# Substitutions in a minibinder against a PilZ domain-containing protein

The target is a PilZ domain-containing protein from Pirellulaceae: MPSAWDEFFSETGVVTNLDPERRGKQRRIVRLKGLMAIDQPLPSIARRKYFFGVYTKDFSKDACGVVTPFQLFPEERVRLVLPTFWLELRVVRCHRETKTCFDTGFELLHRHDPHRSAFISGGNFLKV

The starting binder has 63 residues: GIYEFPIVFGPFQYTFIIDDDEDKLKKSEKQAKKAYKKAKKDPKVPEDLKEILEILLYYIFGN

In silico complex, binder last:
């Protein structure tokens, strides 16, 4: 873990909205550890079927920012498992910060209560 | 059926195998909890990974 992660997880507050047209969509700093899997990759991209660790940055009513370990592309769909709920998300943007840290923005599609279907639904991980 | 889901967190990788057949779910839970207890005592396993493993056990067996 980079030493900067301790400072990352201690940060709190409200993210300043840089887009005046989106002024009413306040984002809150929410720094959580989670697991992500890519449910619907772009057709041209081969994606491994597994869960990878991520760190959330912030949330609003319909969007969230997440630090991911590799690049994701707009329109890919993922699931994000957090301690008390899991989410279905659509990638809207991704910016590389370092070789292993990507600031990835998502649209929230659905929120779900904890259940093992977060890990076994959709058939992606069925072992025959 | 039998499900295998690899989890990668930094340099660490765990693969969970679960049989969601009702007759075998309790056995899978016992095995997973034993593996978690072993990982929890291992000083080489980072705290972040221990937290992730707790989330996983809660999702799979706590509901």
């Amino acid at each position: 873990m980079p030493s900067a992660w301790d400072e990352f997880f201690s940060e709190t507050g409200v993210v300043t909205n840089l887009d005046p047209e989106r002024r009413g969509k306040q984002r809150r700093i929410v720094r959580l550890k989670g697991l992500m899997a890519i449910d619907q990759p772009l057709p041209s991209i081969a994606r491994r079927k597994y869960f990878f660790g991520v760190y959330t940055k912030d949330f609003s009513k319909d969007a969230c920012g997440v630090v991911t370990p590799f690049q994701l592309f707009p329109e890919e769909r993922v699931r994000l498992v957090l301690p008390t709920f899991w989410l279905e998300l659509r990638v809207v943007r991704c910016h590389r910060e370092t070789k292993t840290c990507f600031d990835t923005g998502f649209e929230l599609l659905h929120r779900h209560d904890p259940h093992r279907s977060a890990f076994i639904s959709g058939g992606n991980f069925l072992k025959v | 059926g039998i499900y295998e889901f690899p989890i990668v967190f930094g340099p660490f990788q765990y693969t969970f195998i679960i049989d969601d057949d009702e007759d075998k779910l309790k056995k899978s839970e016992k095995q997973a909890k034993k593996a978690y207890k072993k990982a929890k005592k291992d000083p080489k396993v980072p705290e972040d990974l221990k937290e992730i493993l707790e989330i996983l056990l809660y999702y799979i067996f706590g509901n």

All structures and binding effects described here are computed predictions, and none has been measured.

The site has two parts. The binder's first strand pairs with the target's backbone at Phe51 and Gly53, with side chains reaching target Tyr50 and Tyr55. The binder's second helix runs from target Lys33 across a largely hydrophobic surface that includes Leu35, Val81, Pro114 and Phe119.

Each step makes one substitution in the reference, meaning the best design so far, and is judged against it.

## Step 1: I52L

Problem: Might the I52L variant be expected to bind the target more poorly?

Solution: No, it is predicted to bind better. In the binder's second helix, Ile52 touches target Leu35, whereas Leu52 also reaches Lys33 and Gly34. Leucine is similarly hydrophobic but branches farther from the backbone, which may suit both this surface and the helix. Several contacts shift elsewhere too. I52L is carried forward.

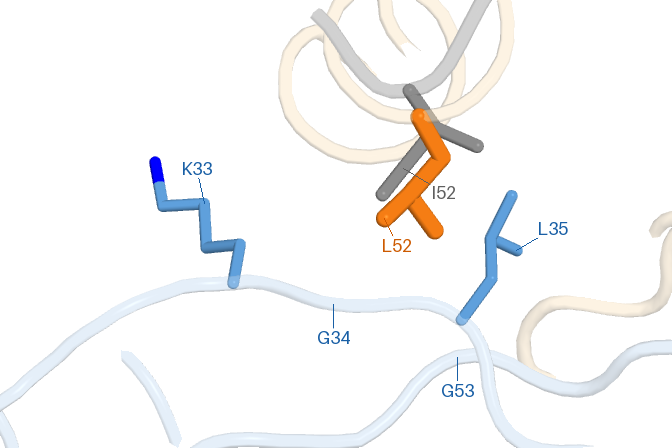
I52L beside target Lys33, Gly34, Leu35 and Gly53, with the old side chain gray, the new one orange and target residues blue. Throughout, dashed lines are the polar contacts of just the one model drawn; the description keeps to bonds found in a majority of the models.

## Step 2: Y3T

Problem: Is there any binding benefit from Y3T?

Solution: None; it is a predicted liability. Tyr3, in the binder's first strand, lies against target Ile120 and Lys127. Threonine keeps Ile120 and adds Ser121 but loses Lys127, and farther along the strand a backbone hydrogen bond to target Gly53 disappears. The small side chain probably covers this target loop less well than a ring. Tyr3 stays.

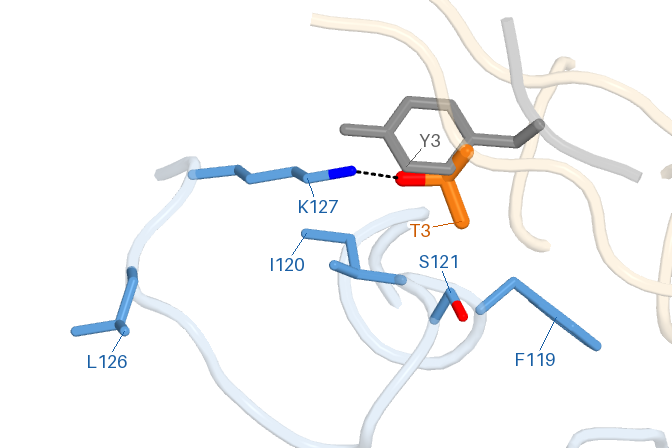
Y3T with target Phe119, Ile120, Ser121, Leu126 and Lys127.

## Step 3: E51W

Problem: Is binding to the target preserved in the E51W variant?

Solution: No, predicted binding is greatly reduced. Glu51, in the binder's second helix, forms a salt bridge with target Lys33. Tryptophan still touches that lysine and also meets target Pro83, but it has no negative charge. The added surface apparently cannot replace the charge pair, so Glu51 stays.

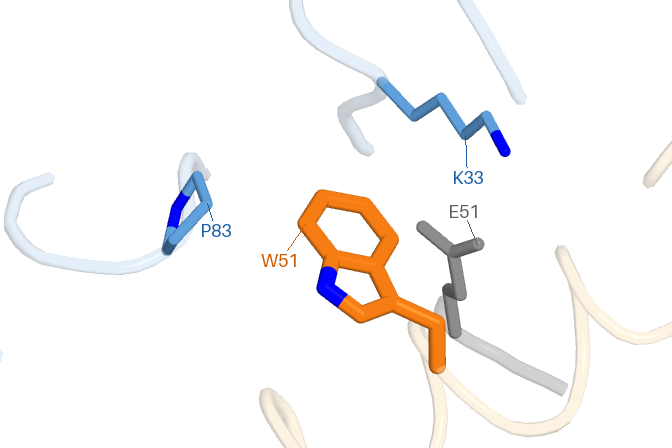
E51W with target Lys33 and Pro83.

## Step 4: Y59F

Problem: Does Y59F damage binding to the target?

Solution: It does; modelled binding suffers. Tyr59, in the binder's second helix, nestles among target Val81, Trp86, Pro114, His115, Ala118 and Phe119 and hydrogen-bonds to the backbone of Leu82 and Phe85. Phenylalanine keeps the ring's neighbours but loses those bonds. Since only the hydroxyl is removed, its pairing with the target's backbone seems to matter. Tyr59 is retained.

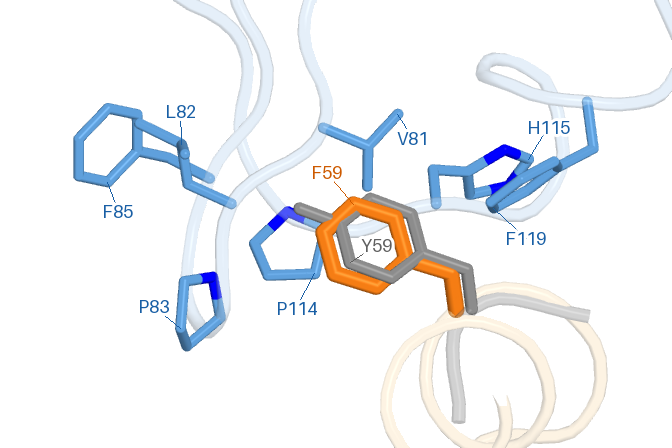
Y59F among target Val81, Leu82, Phe85, Pro114 and Phe119.

## Step 5: L52Q

Problem: Could you say whether L52Q is a favourable change for binding?

Solution: It is predicted to be unfavourable. Binder Leu52 rests against target Lys33, Gly34 and Leu35. Glutamine keeps Leu35 and hydrogen-bonds to the Gly34 backbone, but gives up Lys33. A polar amide must shed water to enter an interface, and the new bond may not repay that cost. The reference keeps Leu52.

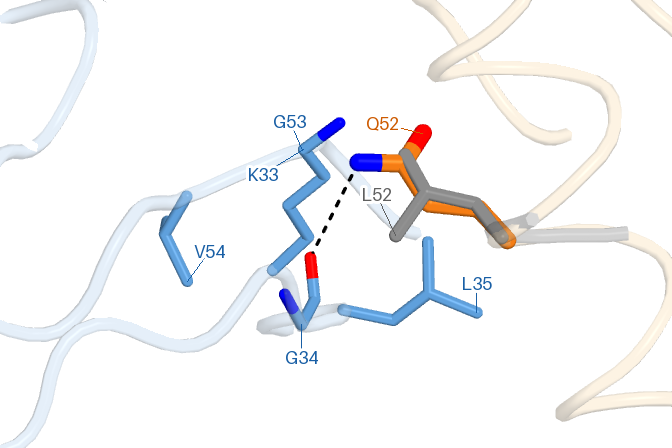
L52Q with target Lys33, Gly34, Leu35, Gly53 and Val54.

## Step 6: V8N

Problem: Does V8N make the binder–target association less stable?

Solution: Yes, the computed association is less stable. In the binder's first strand, both Val8 and Asn8 touch target Tyr50 and share backbone hydrogen bonds with Phe51 and Gly53, so the contacts alone do not explain the loss. Asparagine is more polar and less inclined to form strands, and either property could contribute. Val8 stays.

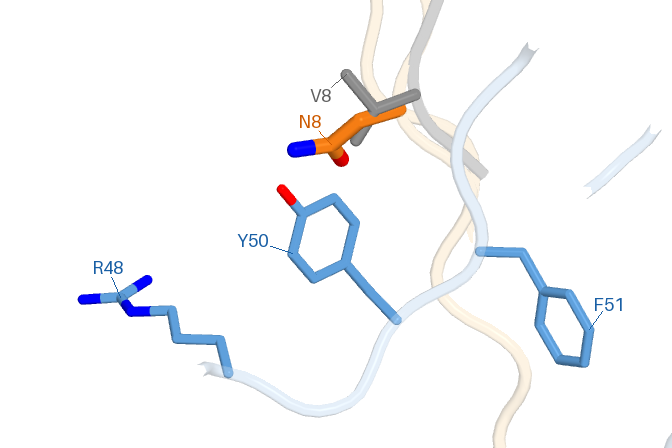
V8N with target Arg48, Tyr50 and Phe51.

## Step 7: Y59Q

Problem: Should we expect the Y59Q variant to bind more poorly?

Solution: Yes, poorer binding is expected. Like tyrosine, binder Gln59 hydrogen-bonds to the backbone of target Leu82 and Phe85. However, it loses contact with target Trp86, His115 and Ala118, along with the backbone bond to Arg116. Taken with Y59F, this suggests that the pocket wants the ring and the polar tip together. The reference is unchanged.

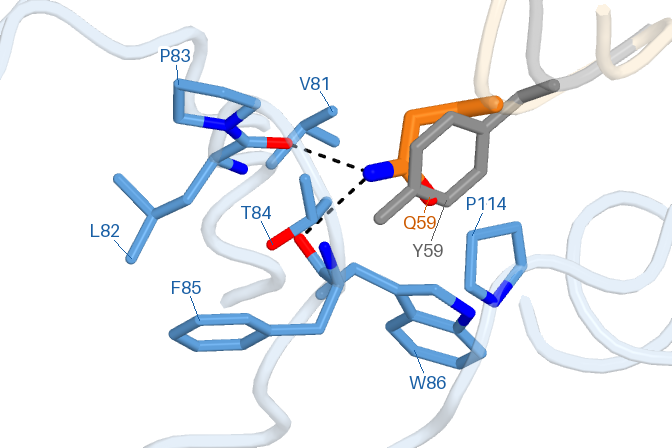
Y59Q with target Val81 through Trp86 and Pro114.

## Step 8: L56P

Problem: Does L56P bring any binding benefit?

Solution: Yes, a large predicted benefit. In the binder's second helix, leucine and proline both touch target Phe119. Elsewhere, binder Phe5, Ile7 and Ile55 gain contacts with target Phe51, Leu35 and Phe119, respectively. Proline usually disrupts helices, so the result is surprising. A local adjustment may seat the neighbours better, although the residue's own contact does not explain the gain. L56P is carried forward.

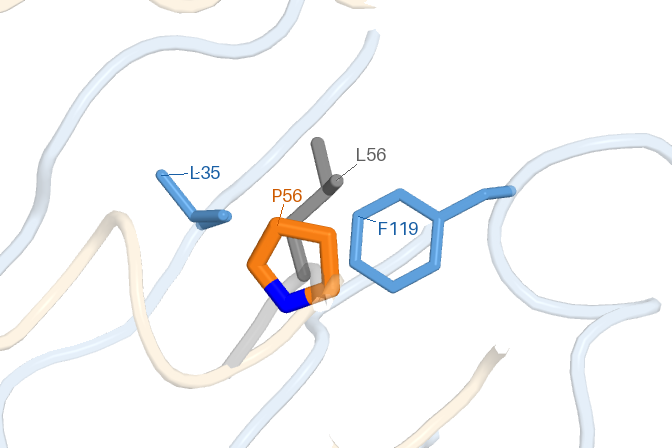
L56P with target Leu35 and Phe119.

## Step 9: Y59V

Problem: Does the Y59V variant preserve binding?

Solution: No, binding is predicted to fall. Binder Val59 still touches target Val81, Pro114, His115 and Phe119 and adds Pro83, but it loses tyrosine's hydrogen bonds to the backbone of Leu82, Phe85 and Trp86. Valine has no polar tip and is probably too short to fill the pocket. Tyr59 remains.

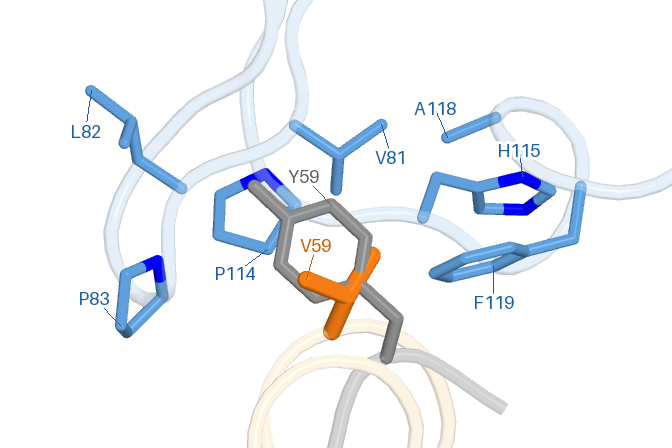
Y59V among target Val81, Pro83, Pro114, His115 and Phe119.

## Step 10: A35I

Problem: Is binding to the target damaged by A35I?

Solution: It is not; predicted binding improves. Position 35 lies in the binder's first helix, where neither alanine nor isoleucine makes lasting contact with the target. The larger hydrophobic side chain might support the binder's own fold, but the interface contacts offer no explanation. A35I joins the reference.

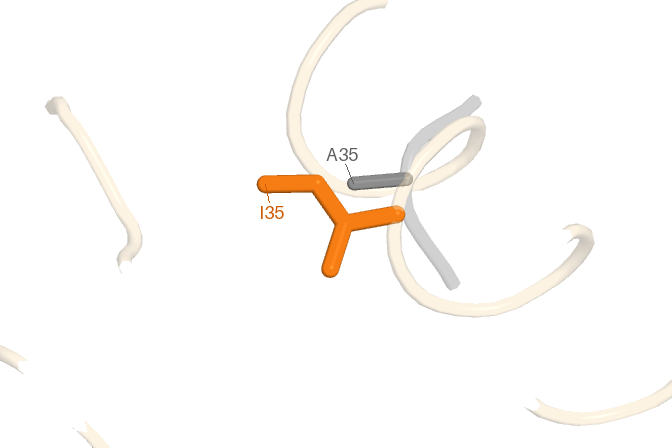
A35I in the binder, with no target residue near enough to be drawn.

## Step 11: I2Q

Problem: Would you call I2Q favourable for binding?

Solution: The prediction is neutral, neither favourable nor harmful. At the start of the binder's first strand, Ile2 and Gln2 make the same backbone hydrogen bond with target Lys127. That bond needs no particular side chain, which plausibly explains the tolerance. The reference keeps Ile2.

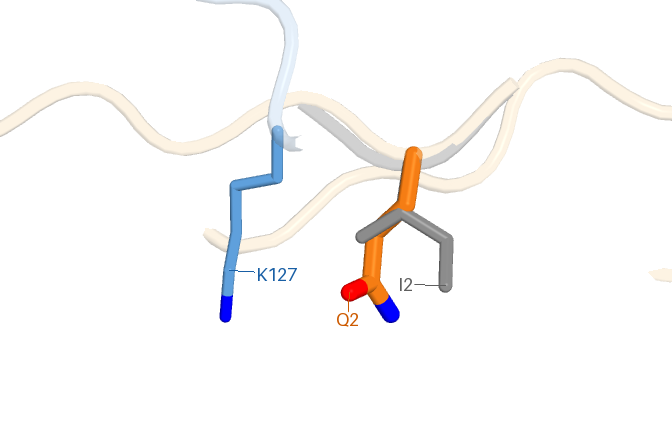
I2Q with target Lys127.

## Step 12: Y59L

Problem: Is the association less stable with Y59L?

Solution: Yes, it is predicted to be far less stable. Binder Leu59 retains target Pro114, Phe119 and the backbone bond to Arg116. It loses the rest of tyrosine's pocket contacts, including the hydrogen bonds to Leu82, Phe85 and Trp86. The salt bridge from binder Glu4 to target Lys127 also goes. Hydrophobic character alone appears insufficient here, and Tyr59 stays.

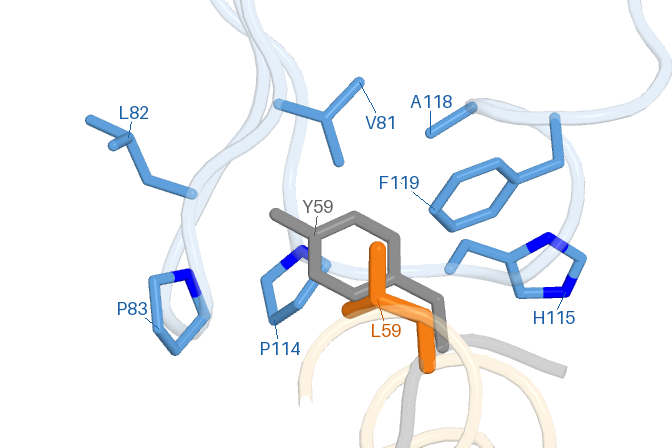
Y59L among target Val81, Leu82, Pro114, Ala118 and Phe119.

## Step 13: P56W

Problem: Might the P56W variant bind the target more poorly?

Solution: No, similar binding is expected. Binder Trp56 touches target Phe119 just as proline does, while some contacts with target Ile120 and Ser121 lapse and a backbone bond to Val128 appears. Such different residues faring alike argues against crediting proline's earlier gain simply to its small size. Pro56 is kept.

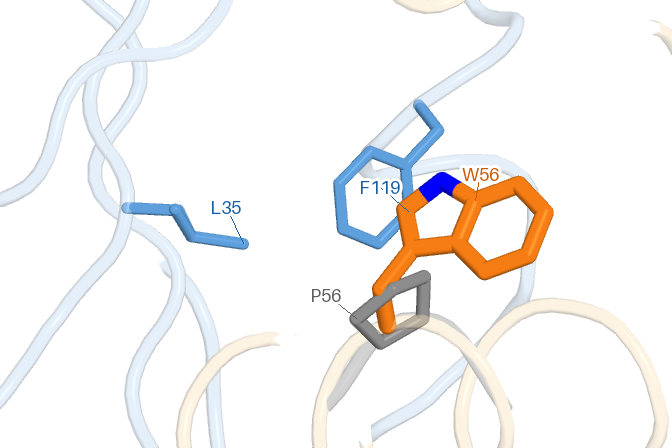
P56W with target Leu35 and Phe119.

## Step 14: I60R

Problem: Is anything gained in binding from I60R?

Solution: Nothing; it is a severe predicted liability. Ile60, late in the binder's second helix, lies against target Arg116 and Phe119. The variant cannot be placed reliably on the target, so its contacts are unknown. A plausible cause is that arginine replaces a hydrophobic contact with a positive charge close to the target's own Arg116. Ile60 stays.

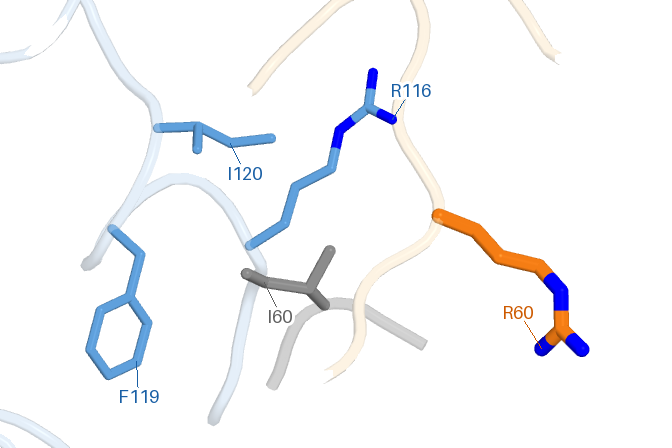
I60R, with the variant laid onto the earlier design's pose, beside target Arg116, Phe119 and Ile120.

## Step 15: V8I

Problem: Is binding preserved with V8I?

Solution: Yes, predicted binding is essentially preserved. Binder Ile8 keeps valine's contact with target Tyr50 and its backbone bond to Phe51. The bond to target Gly53 is lost, as is one from binder Gln13 to target Arg48, without evident cost. Both residues are hydrophobic and favour strands, which may make them interchangeable here. Val8 remains.

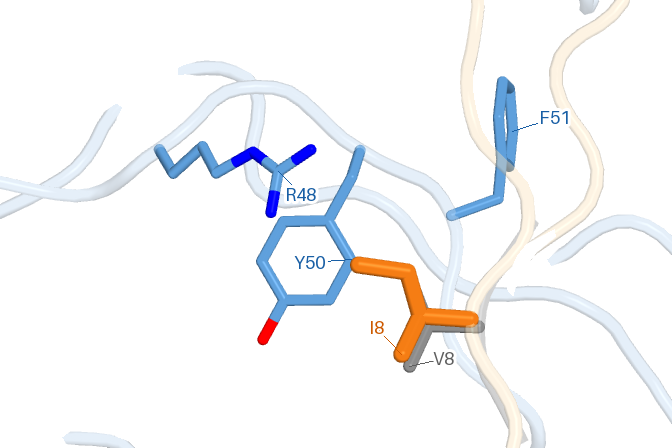
V8I with target Arg48, Tyr50 and Phe51.

## Step 16: V8Y

Problem: Does V8Y harm binding to the target?

Solution: It does not; computed binding holds steady. Binder Tyr8 preserves the contact with target Tyr50 and the strand pairing. It gains a hydrogen bond to target Arg48 while binder Gln13 loses one, perhaps an even trade. Valine, isoleucine and tyrosine all offer nonpolar surface and suit strands, which could be what separates them from asparagine. The reference keeps Val8.

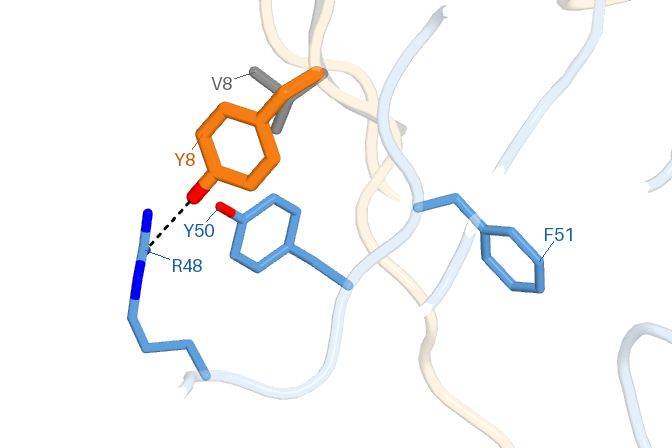
V8Y with target Arg48, Tyr50 and Phe51.

## Step 17: I2K

Problem: Could you say whether I2K favours binding?

Solution: It is predicted to be neutral. Binder Ile2 makes a backbone bond with target Lys127, whereas Lys2 bonds to the backbone of Val128 and leans against that residue. As with glutamine, the side chain at this end of the strand seems to matter little. Ile2 stays.

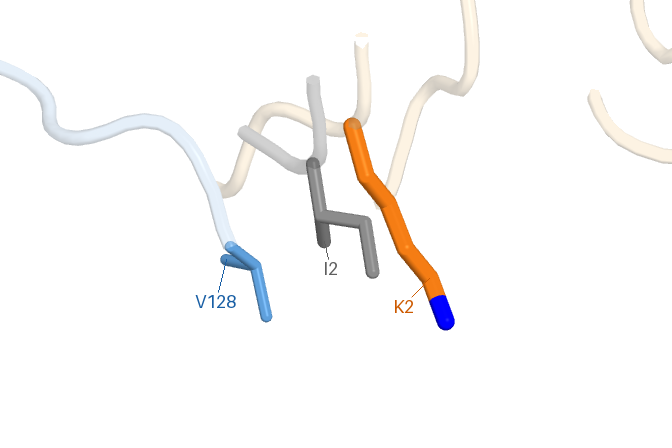
I2K with target Val128.

## Step 18: F9N

Problem: Does F9N destabilise the binder–target association?

Solution: Yes, the modelled association is far less stable. Phe9, in the binder's first strand, rests against target Tyr55. No trustworthy arrangement of the complex emerges with Asn9, so its contacts cannot be described. The likely cost is the exchange of an aromatic contact for a small polar group less suited to a strand. Phe9 is retained.

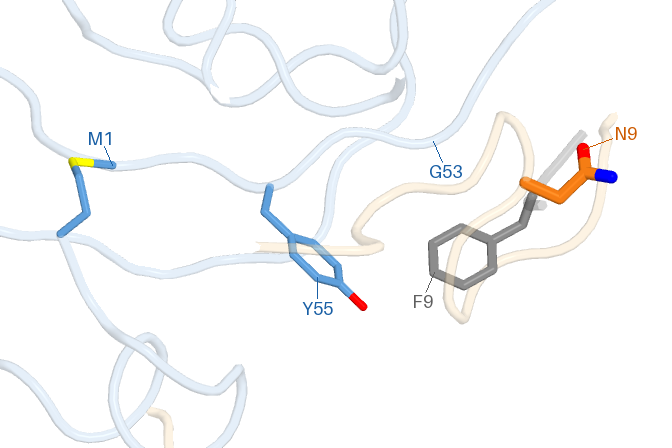
F9N with target Met1, Gly53 and Tyr55.

## The resulting design

The best design carries I52L, L56P and A35I and is predicted to bind far better than the start, with a confidently modelled interface.

Its sequence is: GIYEFPIVFGPFQYTFIIDDDEDKLKKSEKQAKKIYKKAKKDPKVPEDLKELLEIPLYYIFGN

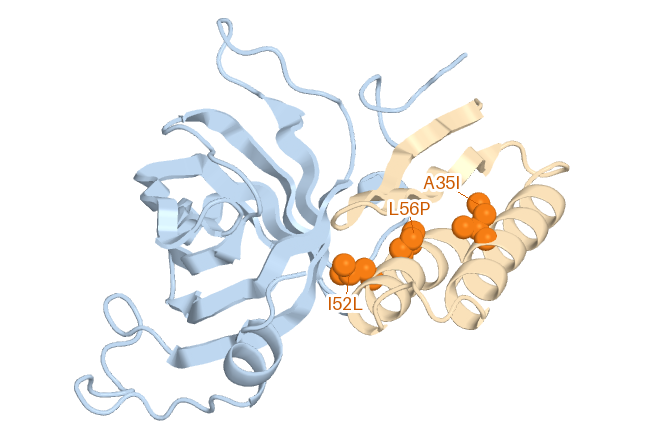
The whole final complex, with the target pale blue, the binder pale orange and the side chains changed by I52L, L56P and A35I as orange spheres.

## What this target wants from a binder

On the binder's second helix, the predictions favour tyrosine at position 59, where the ring fills a pocket and the hydroxyl reaches the target's backbone. Phenylalanine, glutamine, valine and leucine all fall short. They also favour glutamate at 51 opposite target Lys33, leucine at 52 against target Leu35, and hydrophobic isoleucine at 60 beside target Arg116 and Phe119. At binder position 56, proline is strongly preferred to leucine and tryptophan does about as well as proline, for reasons the contacts leave open.

On the binder's first strand, the predictions favour backbone pairing with the target, an aromatic Phe9 against target Tyr55, and tyrosine over threonine at position 3. Position 8 accepts valine, isoleucine or tyrosine, while position 2 tolerates both glutamine and lysine. Away from the interface, isoleucine is preferred to alanine at binder position 35.

The changes most to avoid, judging by predicted binding, are trading the Glu51 salt bridge for bulk, replacing Tyr59 with leucine, putting arginine at 60 and putting asparagine at 9. Polar amides at 8 and 52 are also disfavoured, even when they keep or add hydrogen bonds.